# Shaping a minibinder for the MTH538 TIR-like domain

The target is an MTH538 TIR-like domain from Pseudomonadota. Its binding site combines nonpolar side chains, including methionines, valines and a tryptophan, with several arginines and neighboring loops.

Target sequence: MAVVRRKCFISYHHADQREVDQFIRDFDHEADTFIARGLGNEMPGEVVQSSNTDYVMRRIRELYLDNSTVTLLMLGRCTWARRYVDWELQASLRQGETTSANGLLGIKLPSYPDQGGCFPKRFNDNLCGEGQADCYARHIRYPTSTQSLVDAIEAAFERRQTHAQLIVNPRGRMHNNRQC

Starting binder, a helical design of 69 residues: NEETFLEKLKRILKKYGLEFIDDEEGSNMSEEEAERNIELFLKELQEVFGIDEDDAEIAFLFAIRRFAR

A model of the two together, with the target as the first chain:
């Protein structure tokens, strides 16, 4: 039985929350694989009231961010227009001395338009151009099976190591939301 | 009485004008000013909290999702 086993950070526009919730219900069989909730919105009161940096940072890492290796970009009608999605993508693609970028996979939500849809510009920067076989990111339609999702996530995970030189991330952060 | 981690984080986010980053109207900062303010924000997190750059980036993403409009 195929099961998603990579911790995935989910970047999405809040207007798409219902579809993202359904995606998680459809595919997160272990209930802690996808990090889609707002960071810290459901933190215990003890954490919220703490002044202890080491403790709070450990809890943030444990709950949401430290172990993700793949970023899933959930593509809805207006995702391209949201600056916080752009910032999450930029952070996902950041490379440092001790930090590898997350793998990057776009997933079209059911509401993504059949015609005239747009992707975030930073995501487009990492997709293959016409005739180009290699690039850092891929996108898929909404998965119809867990196996197809697992295969796409594993491929994105592998590209962290094999395609890191193809990451394109020099674009400045989007300052303003755009009209969708 | 003591300022919590989250209260400090929110205060520094406001100091650099980043709390409106998800606002429908956006911020008044130019793209260049926003990039500079993010860099200063990250440096200040490292100094105030005694954390490294990687943890500061984690805290930044957290701050955006928790506090930005």
């Amino acid at each position: 039985m195929a099961v998603v086993r990579r911790k995935c950070f989910i970047s999405y526009h809040h207007a798409d929350q219902r579809e993202v919730d359904q995606f998680i219900r459809d595919f997160d069989h272990e209930a802690d694989t996808f990090i889609a909730r707002g960071l810290g919105n459901e933190m215990p009161g003890e954490v919220v009231q703490s002044s202890n940096t080491d403790y709070v940072m450990r809890r943030i890492r444990e709950l949401y961010l430290d172990n993700s290796t793949v970023t899933l970009l959930m593509l809805g009608r207006c995702t391209w227009a949201r600056r916080y999605v752009d910032w999450e993508l930029q952070a996902s693609l950041r490379q440092g001395e001790t930090t590898s970028a997350n793998g990057l996979l776009g997933i079209k939500l059911p509401s993504y338009p059949d015609q005239g849809g747009c992707f975030p510009k930073r995501f487009n920067d990492n997709l293959c151009g016409e005739g180009q076989a290699d690039c850092y990111a891929r996108h898929i339609r909404y998965p119809t099976s867990t196996q197809s999702l697992v295969d796409a996530i594993e491929a994105a995970f592998e590209r962290r190591q094999t395609h890191a030189q193809l990451i394109v991330n020099p674009r400045g952060r989007m300052h303003n939301n755009r009209q969708c | 009485n003591e300022e919590t981690f989250l209260e400090k984080l929110k205060r520094i986010l406001k100091k650099y004008g980043l709390e409106f980053i998800d606002d429908e109207e956006g911020s008044n900062m130019s793209e260049e000013e926003a990039e500079r303010n993010i860099e200063l924000f990250l440096k200040e997190l490292q100094e105030v909290f005694g954390i490294d750059e990687d943890d500061a980036e984690i805290a930044f993403l957290f701050a955006i999702r928790r506090f930005a409009r």

All structures and outcomes here are computed, not measured. Every substitution is in the binder, and each mutant is compared with the reference, the best design so far.

## 1. L6→E and E35→L

Q: Do L6→E and E35→L reduce the binder's predicted affinity?

A: Yes, it seems to decrease. In the first helix, L6 rests against target V48, which glutamate scarcely reaches. In the second, E35 trades a salt bridge with target R173 for contact with target H175. Either loss could be responsible, and the reference stands.

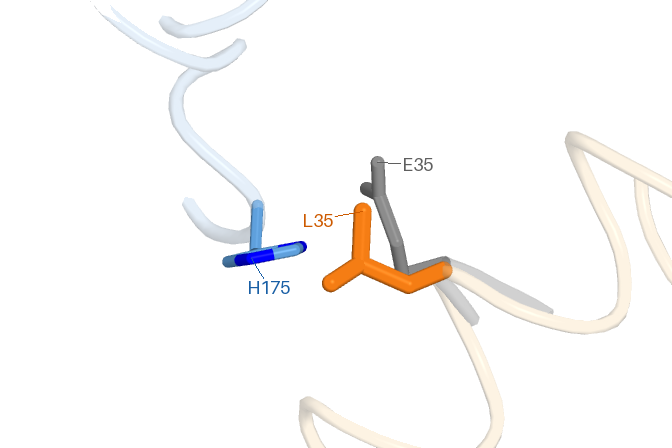
E35→L near target H175, with the old binder overlaid on the new pose; close-ups show old side chains in gray, new ones in orange and target residues in blue. These views use one predicted model apiece and draw its polar contacts as dashes; the text follows the consensus of the predictions, so the two can differ.

## 2. L6→F

Q: Might the L6→F mutant be expected to bind more poorly?

A: No; binding should be similar. Phenylalanine keeps leucine's contact with target V48 and also reaches M43 and V56. The ring suits this nonpolar patch but brings no clear gain, so L6 stays.

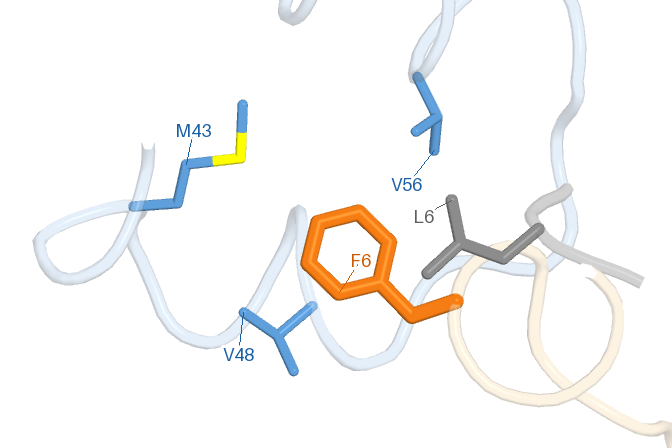
L6→F with target M43, V48 and V56.

## 3. G26→A and R66→M

Q: Would G26→A with R66→M tighten or loosen the modelled grip?

A: Tighten it. Loop position 26 goes from grazing target N176 to grazing R83. In the third helix, R66 gives up a hydrogen bond to the backbone of target G40, and methionine lightly brushes target L39 and M43. Removing a charge beside nonpolar residues may help, but neither substitution is tested alone. Both enter the reference.

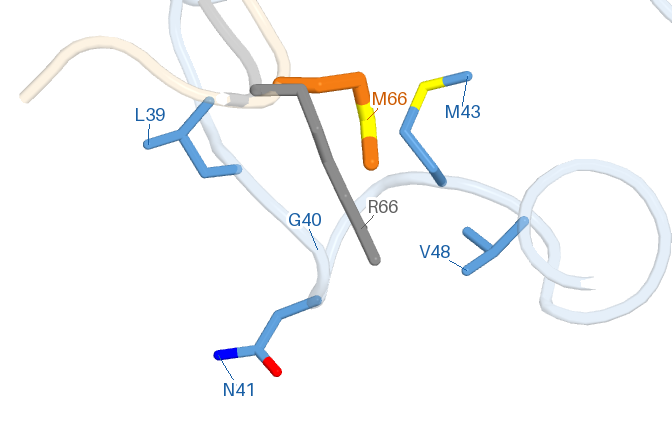
R66→M with target L39, G40, N41, M43 and V48.

## 4. A68→R

Q: Imagine the reference with only A68→R changed. How would its predicted affinity compare?

A: It is lower. Near the binder's C-terminus, arginine keeps alanine's contact with target Y84 and adds a salt bridge to target E88. However, binder R65 loses its hydrogen bond to the backbone of target I35, so the newcomer may disturb an existing arrangement. A68 stays.

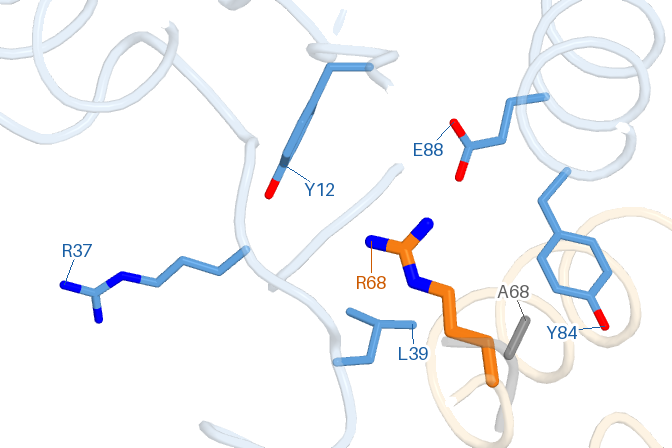
A68→R with target Y12, R37, L39, Y84 and E88.

## 5. F20→G

Q: Is F20→G predicted to harm or help the complex?

A: It helps. Loop residue F20 leans on target W87, whereas glycine makes a backbone hydrogen bond to target R83. Binder I58 and L61 also gain contacts with target Y64 and L39, respectively. A smaller, more flexible residue may let the binder settle better. G20 joins the reference.

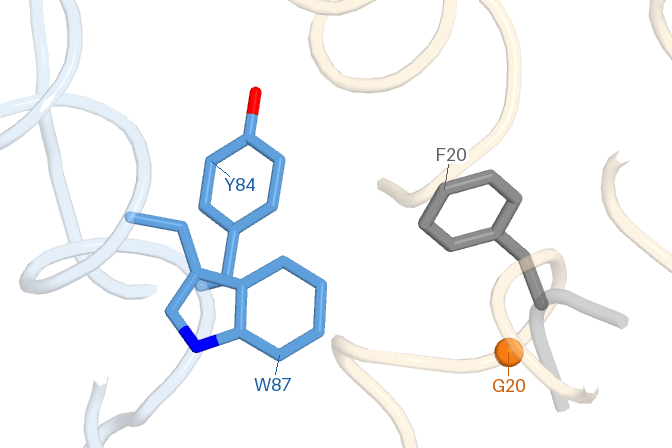
F20→G with target Y84 and W87.

## 6. E24→W and I64→Y

Q: Do E24→W and I64→Y reduce predicted affinity?

A: Yes, it seems to fall sharply. Loop residue E24 loses its salt bridge with target R82, though binder E25 picks one up, and tryptophan lies against target R83. In the third helix, I64 contacts target W87 and E88, while tyrosine meets Y84 instead. The added bulk may unseat this region. Neither substitution is kept.

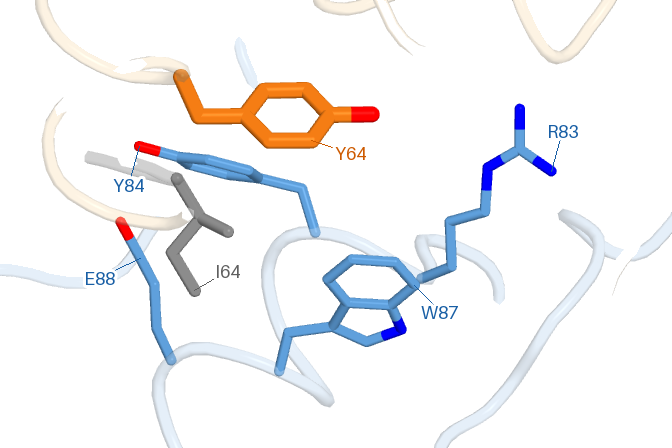
I64→Y with target R83, Y84, W87 and E88.

## 7. I38→A and E57→D

Q: Might the mutant with I38→A and E57→D be expected to bind more poorly?

A: Yes, much poorer binding is expected. I38, in the second helix, fits against target W87 and R173; alanine only skims H175. In the third helix, position 57 exchanges contact with target R94 for a salt bridge to R173. Lost nonpolar packing is a plausible but unisolated cause. The reference holds.

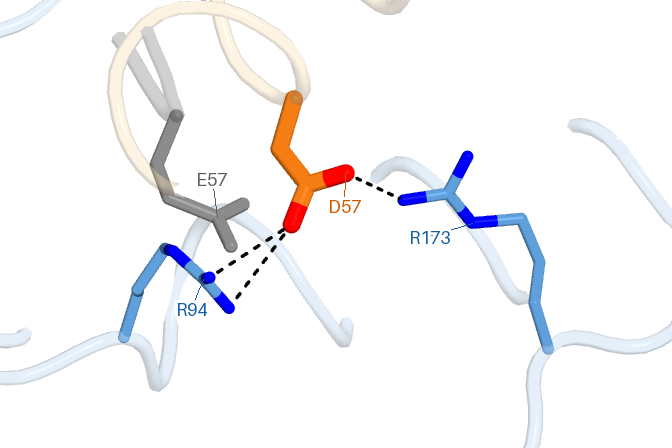
E57→D with target R94 and R173.

## 8. F5→V

Q: Would F5→V tighten or loosen the modelled grip?

A: Loosen it. F5, in the first helix, spans target T53, V56, M57 and I60. Valine retains the backbone hydrogen bond with target S50 and picks up S51 and N52, but misses M57 and I60, and the pose shifts. The ring's reach probably anchors this end, and F5 remains.

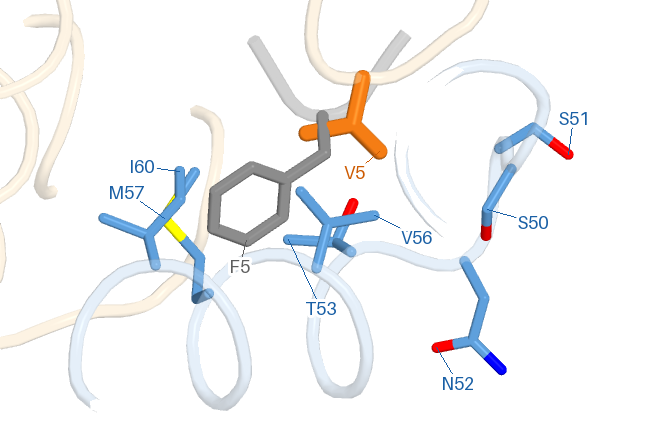
F5→V with target S50, S51, N52, T53, V56, M57 and I60.

## 9. L6→F

Q: Imagine L6→F on the current reference. How would predicted affinity compare?

A: It is higher. The ring again extends from target V48 to M43 and V56. This time binder D54 also gains contact with target G96 and a hydrogen bond to the T98 backbone. The intervening substitutions may allow a pose that benefits from the ring. F6 is carried forward.

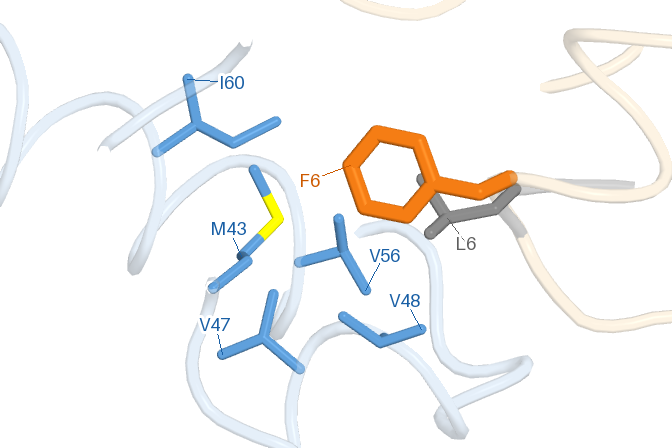
L6→F with target M43, V47, V48, V56 and I60.

## 10. F6→M

Q: Is F6→M predicted to harm or help the complex?

A: It harms it. Methionine retains target V48 but loses M43 and V56, covering the same ground leucine did. In this background, the patch appears to favor a broad ring over a flexible chain. F6 stays.

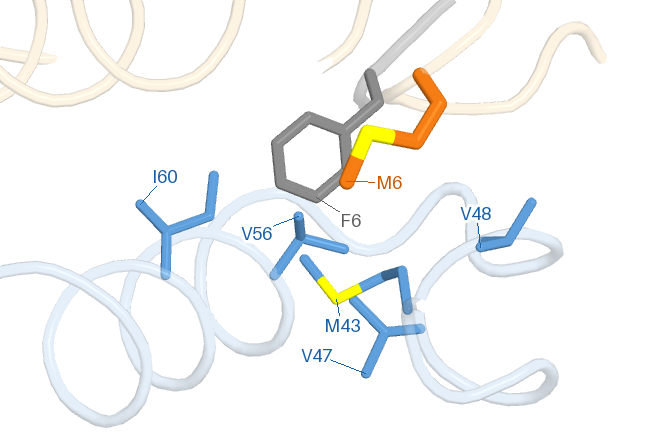
F6→M with target M43, V47, V48, V56 and I60.

## 11. I21→L and L61→N

Q: Do I21→L and L61→N reduce predicted affinity?

A: Yes, it seems to drop. Loop residue I21 nestles among target R83, Y84 and W87, while leucine makes only glancing contact with Y84. In the third helix, asparagine still meets target A91, but offers a polar amide to a methyl group. Either mismatch could matter, and both are discarded.

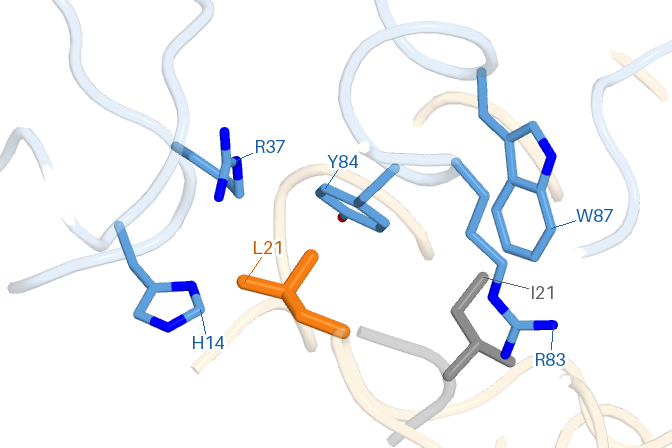
I21→L with target H14, R37, R83, Y84 and W87.

## 12. F49→Y

Q: Might the F49→Y mutant be expected to bind more poorly?

A: Yes, far more poorly. F49, in the second helix, sits against target T53, whereas tyrosine finds no lasting partner on the target. Its hydroxyl may fit badly here or disturb the binder's own packing, since distant contacts also disappear. F49 is retained.

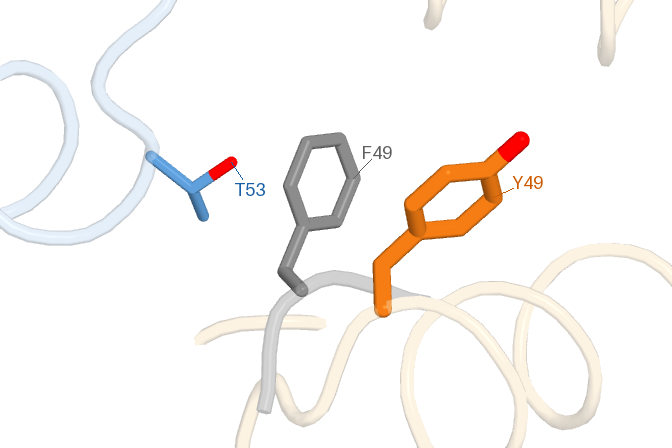
F49→Y with target T53.

## 13. E31→V

Q: Would E31→V tighten or loosen the modelled grip?

A: Loosen it. Both side chains touch target H175 from the second helix, so local contacts do not explain the result. Farther away, binder D54 loses its hydrogen bonds to the backbone of target E97 and T98. E31 stays.

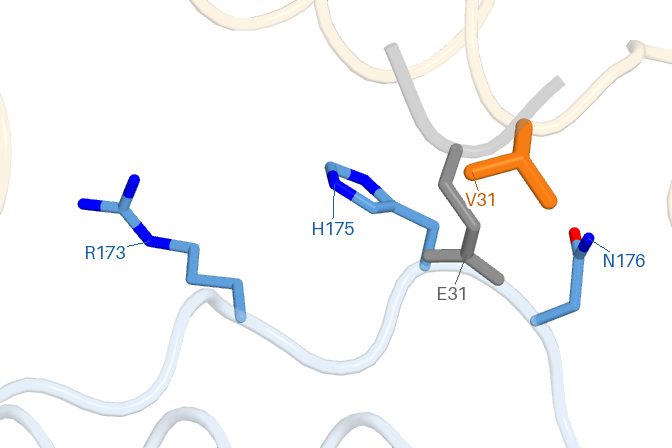
E31→V with target R173, H175 and N176.

## 14. E3→P and I51→D

Q: Imagine the reference with E3→P and I51→D. How would predicted affinity compare?

A: It is much lower. Both are loop positions, and position 3 grazes target S51 either way. I51 lightly touches target T53 and M57, while aspartate holds no stable contact. So small a local change hardly explains the drop; proline's rigidity or the new charge may alter the binder's shape. Neither is kept.

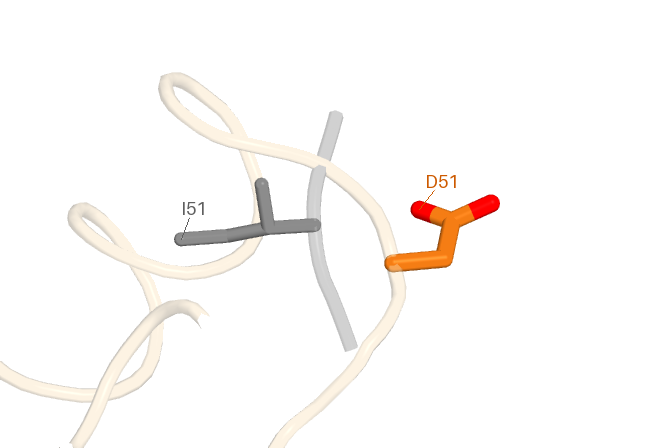
I51→D, with the old binder overlaid on the new pose.

## 15. D22→S and E53→P

Q: Are D22→S and E53→P predicted to harm or help the complex?

A: They harm it. Loop residue D22 holds target R82 through a salt bridge and a backbone hydrogen bond, and touches Y84; serine sustains none of this. Proline loses E53's faint contact with target R94 and could alter the third helix. Their effects cannot be separated, and the reference stands.

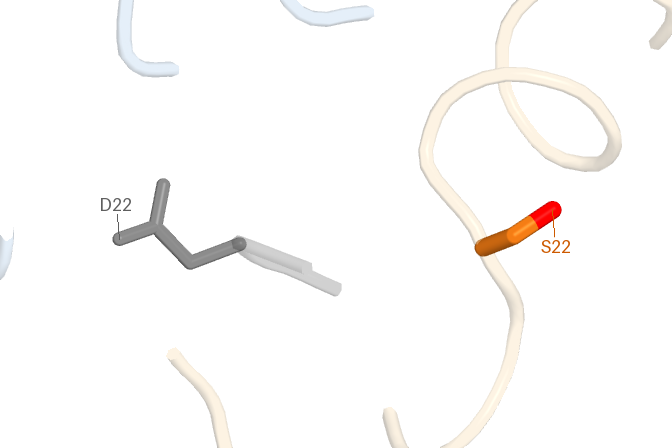
D22→S, with the old binder overlaid on the new pose.

## 16. E35→A and E57→L

Q: Do E35→A and E57→L reduce predicted affinity?

A: No, it seems steady. Alanine forfeits E35's salt bridge with target R173, while position 57 leaves target R94 to lie against W87 and R173. The pose shifts, and binder E31 pairs with target R83. Gains may offset losses, and the reference is unchanged.

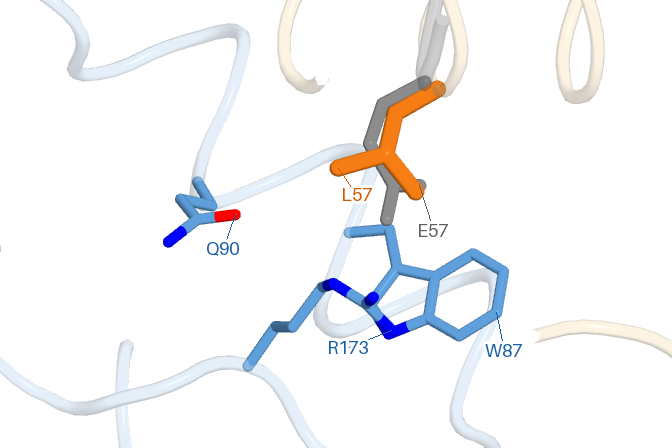
E57→L with target W87, Q90 and R173.

## What this target wants

The best design carries L6→F, F20→G, G26→A and R66→M, and is predicted to bind far better than the starting one.

Final sequence: NEETFFEKLKRILKKYGLEGIDDEEASNMSEEEAERNIELFLKELQEVFGIDEDDAEIAFLFAIRMFAR

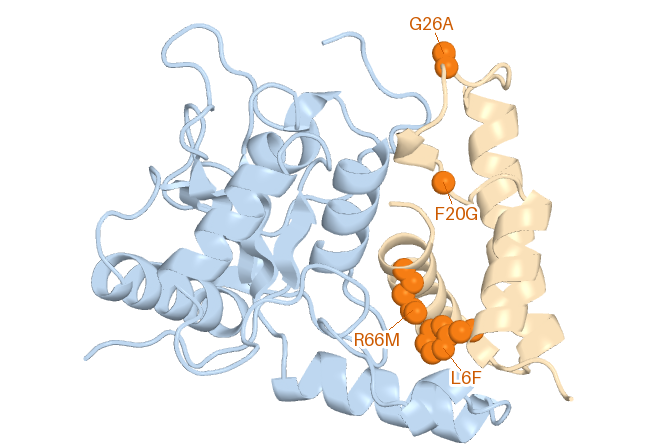
The final complex, with the target in pale blue, the binder in pale orange and side chains that differ from the start as orange spheres.

The predictions favor phenylalanines at binder positions 5 and 6, covering the target patch of M43, V48, V56 and M57, and another at 49 against target T53. Around target W87, they favor small, flexible G20 and designs that retain I21, I38 and I64, although those isoleucines change only alongside other residues.

Charged contacts complete the modelled interface: binder D22, D54, D55 and R65 pair with target R82, R94, R61 and E88, respectively. Of these, only D22 is probed, and never alone. Binder E35's bridge to target R173 appears dispensable in at least one combination.

The predictions argue against valine at binder position 5 or 31, methionine at 6, tyrosine at 49 and arginine at 68. An added salt bridge does not guarantee a gain, and a neutral substitution can be worth retrying once the rest of the binder has changed.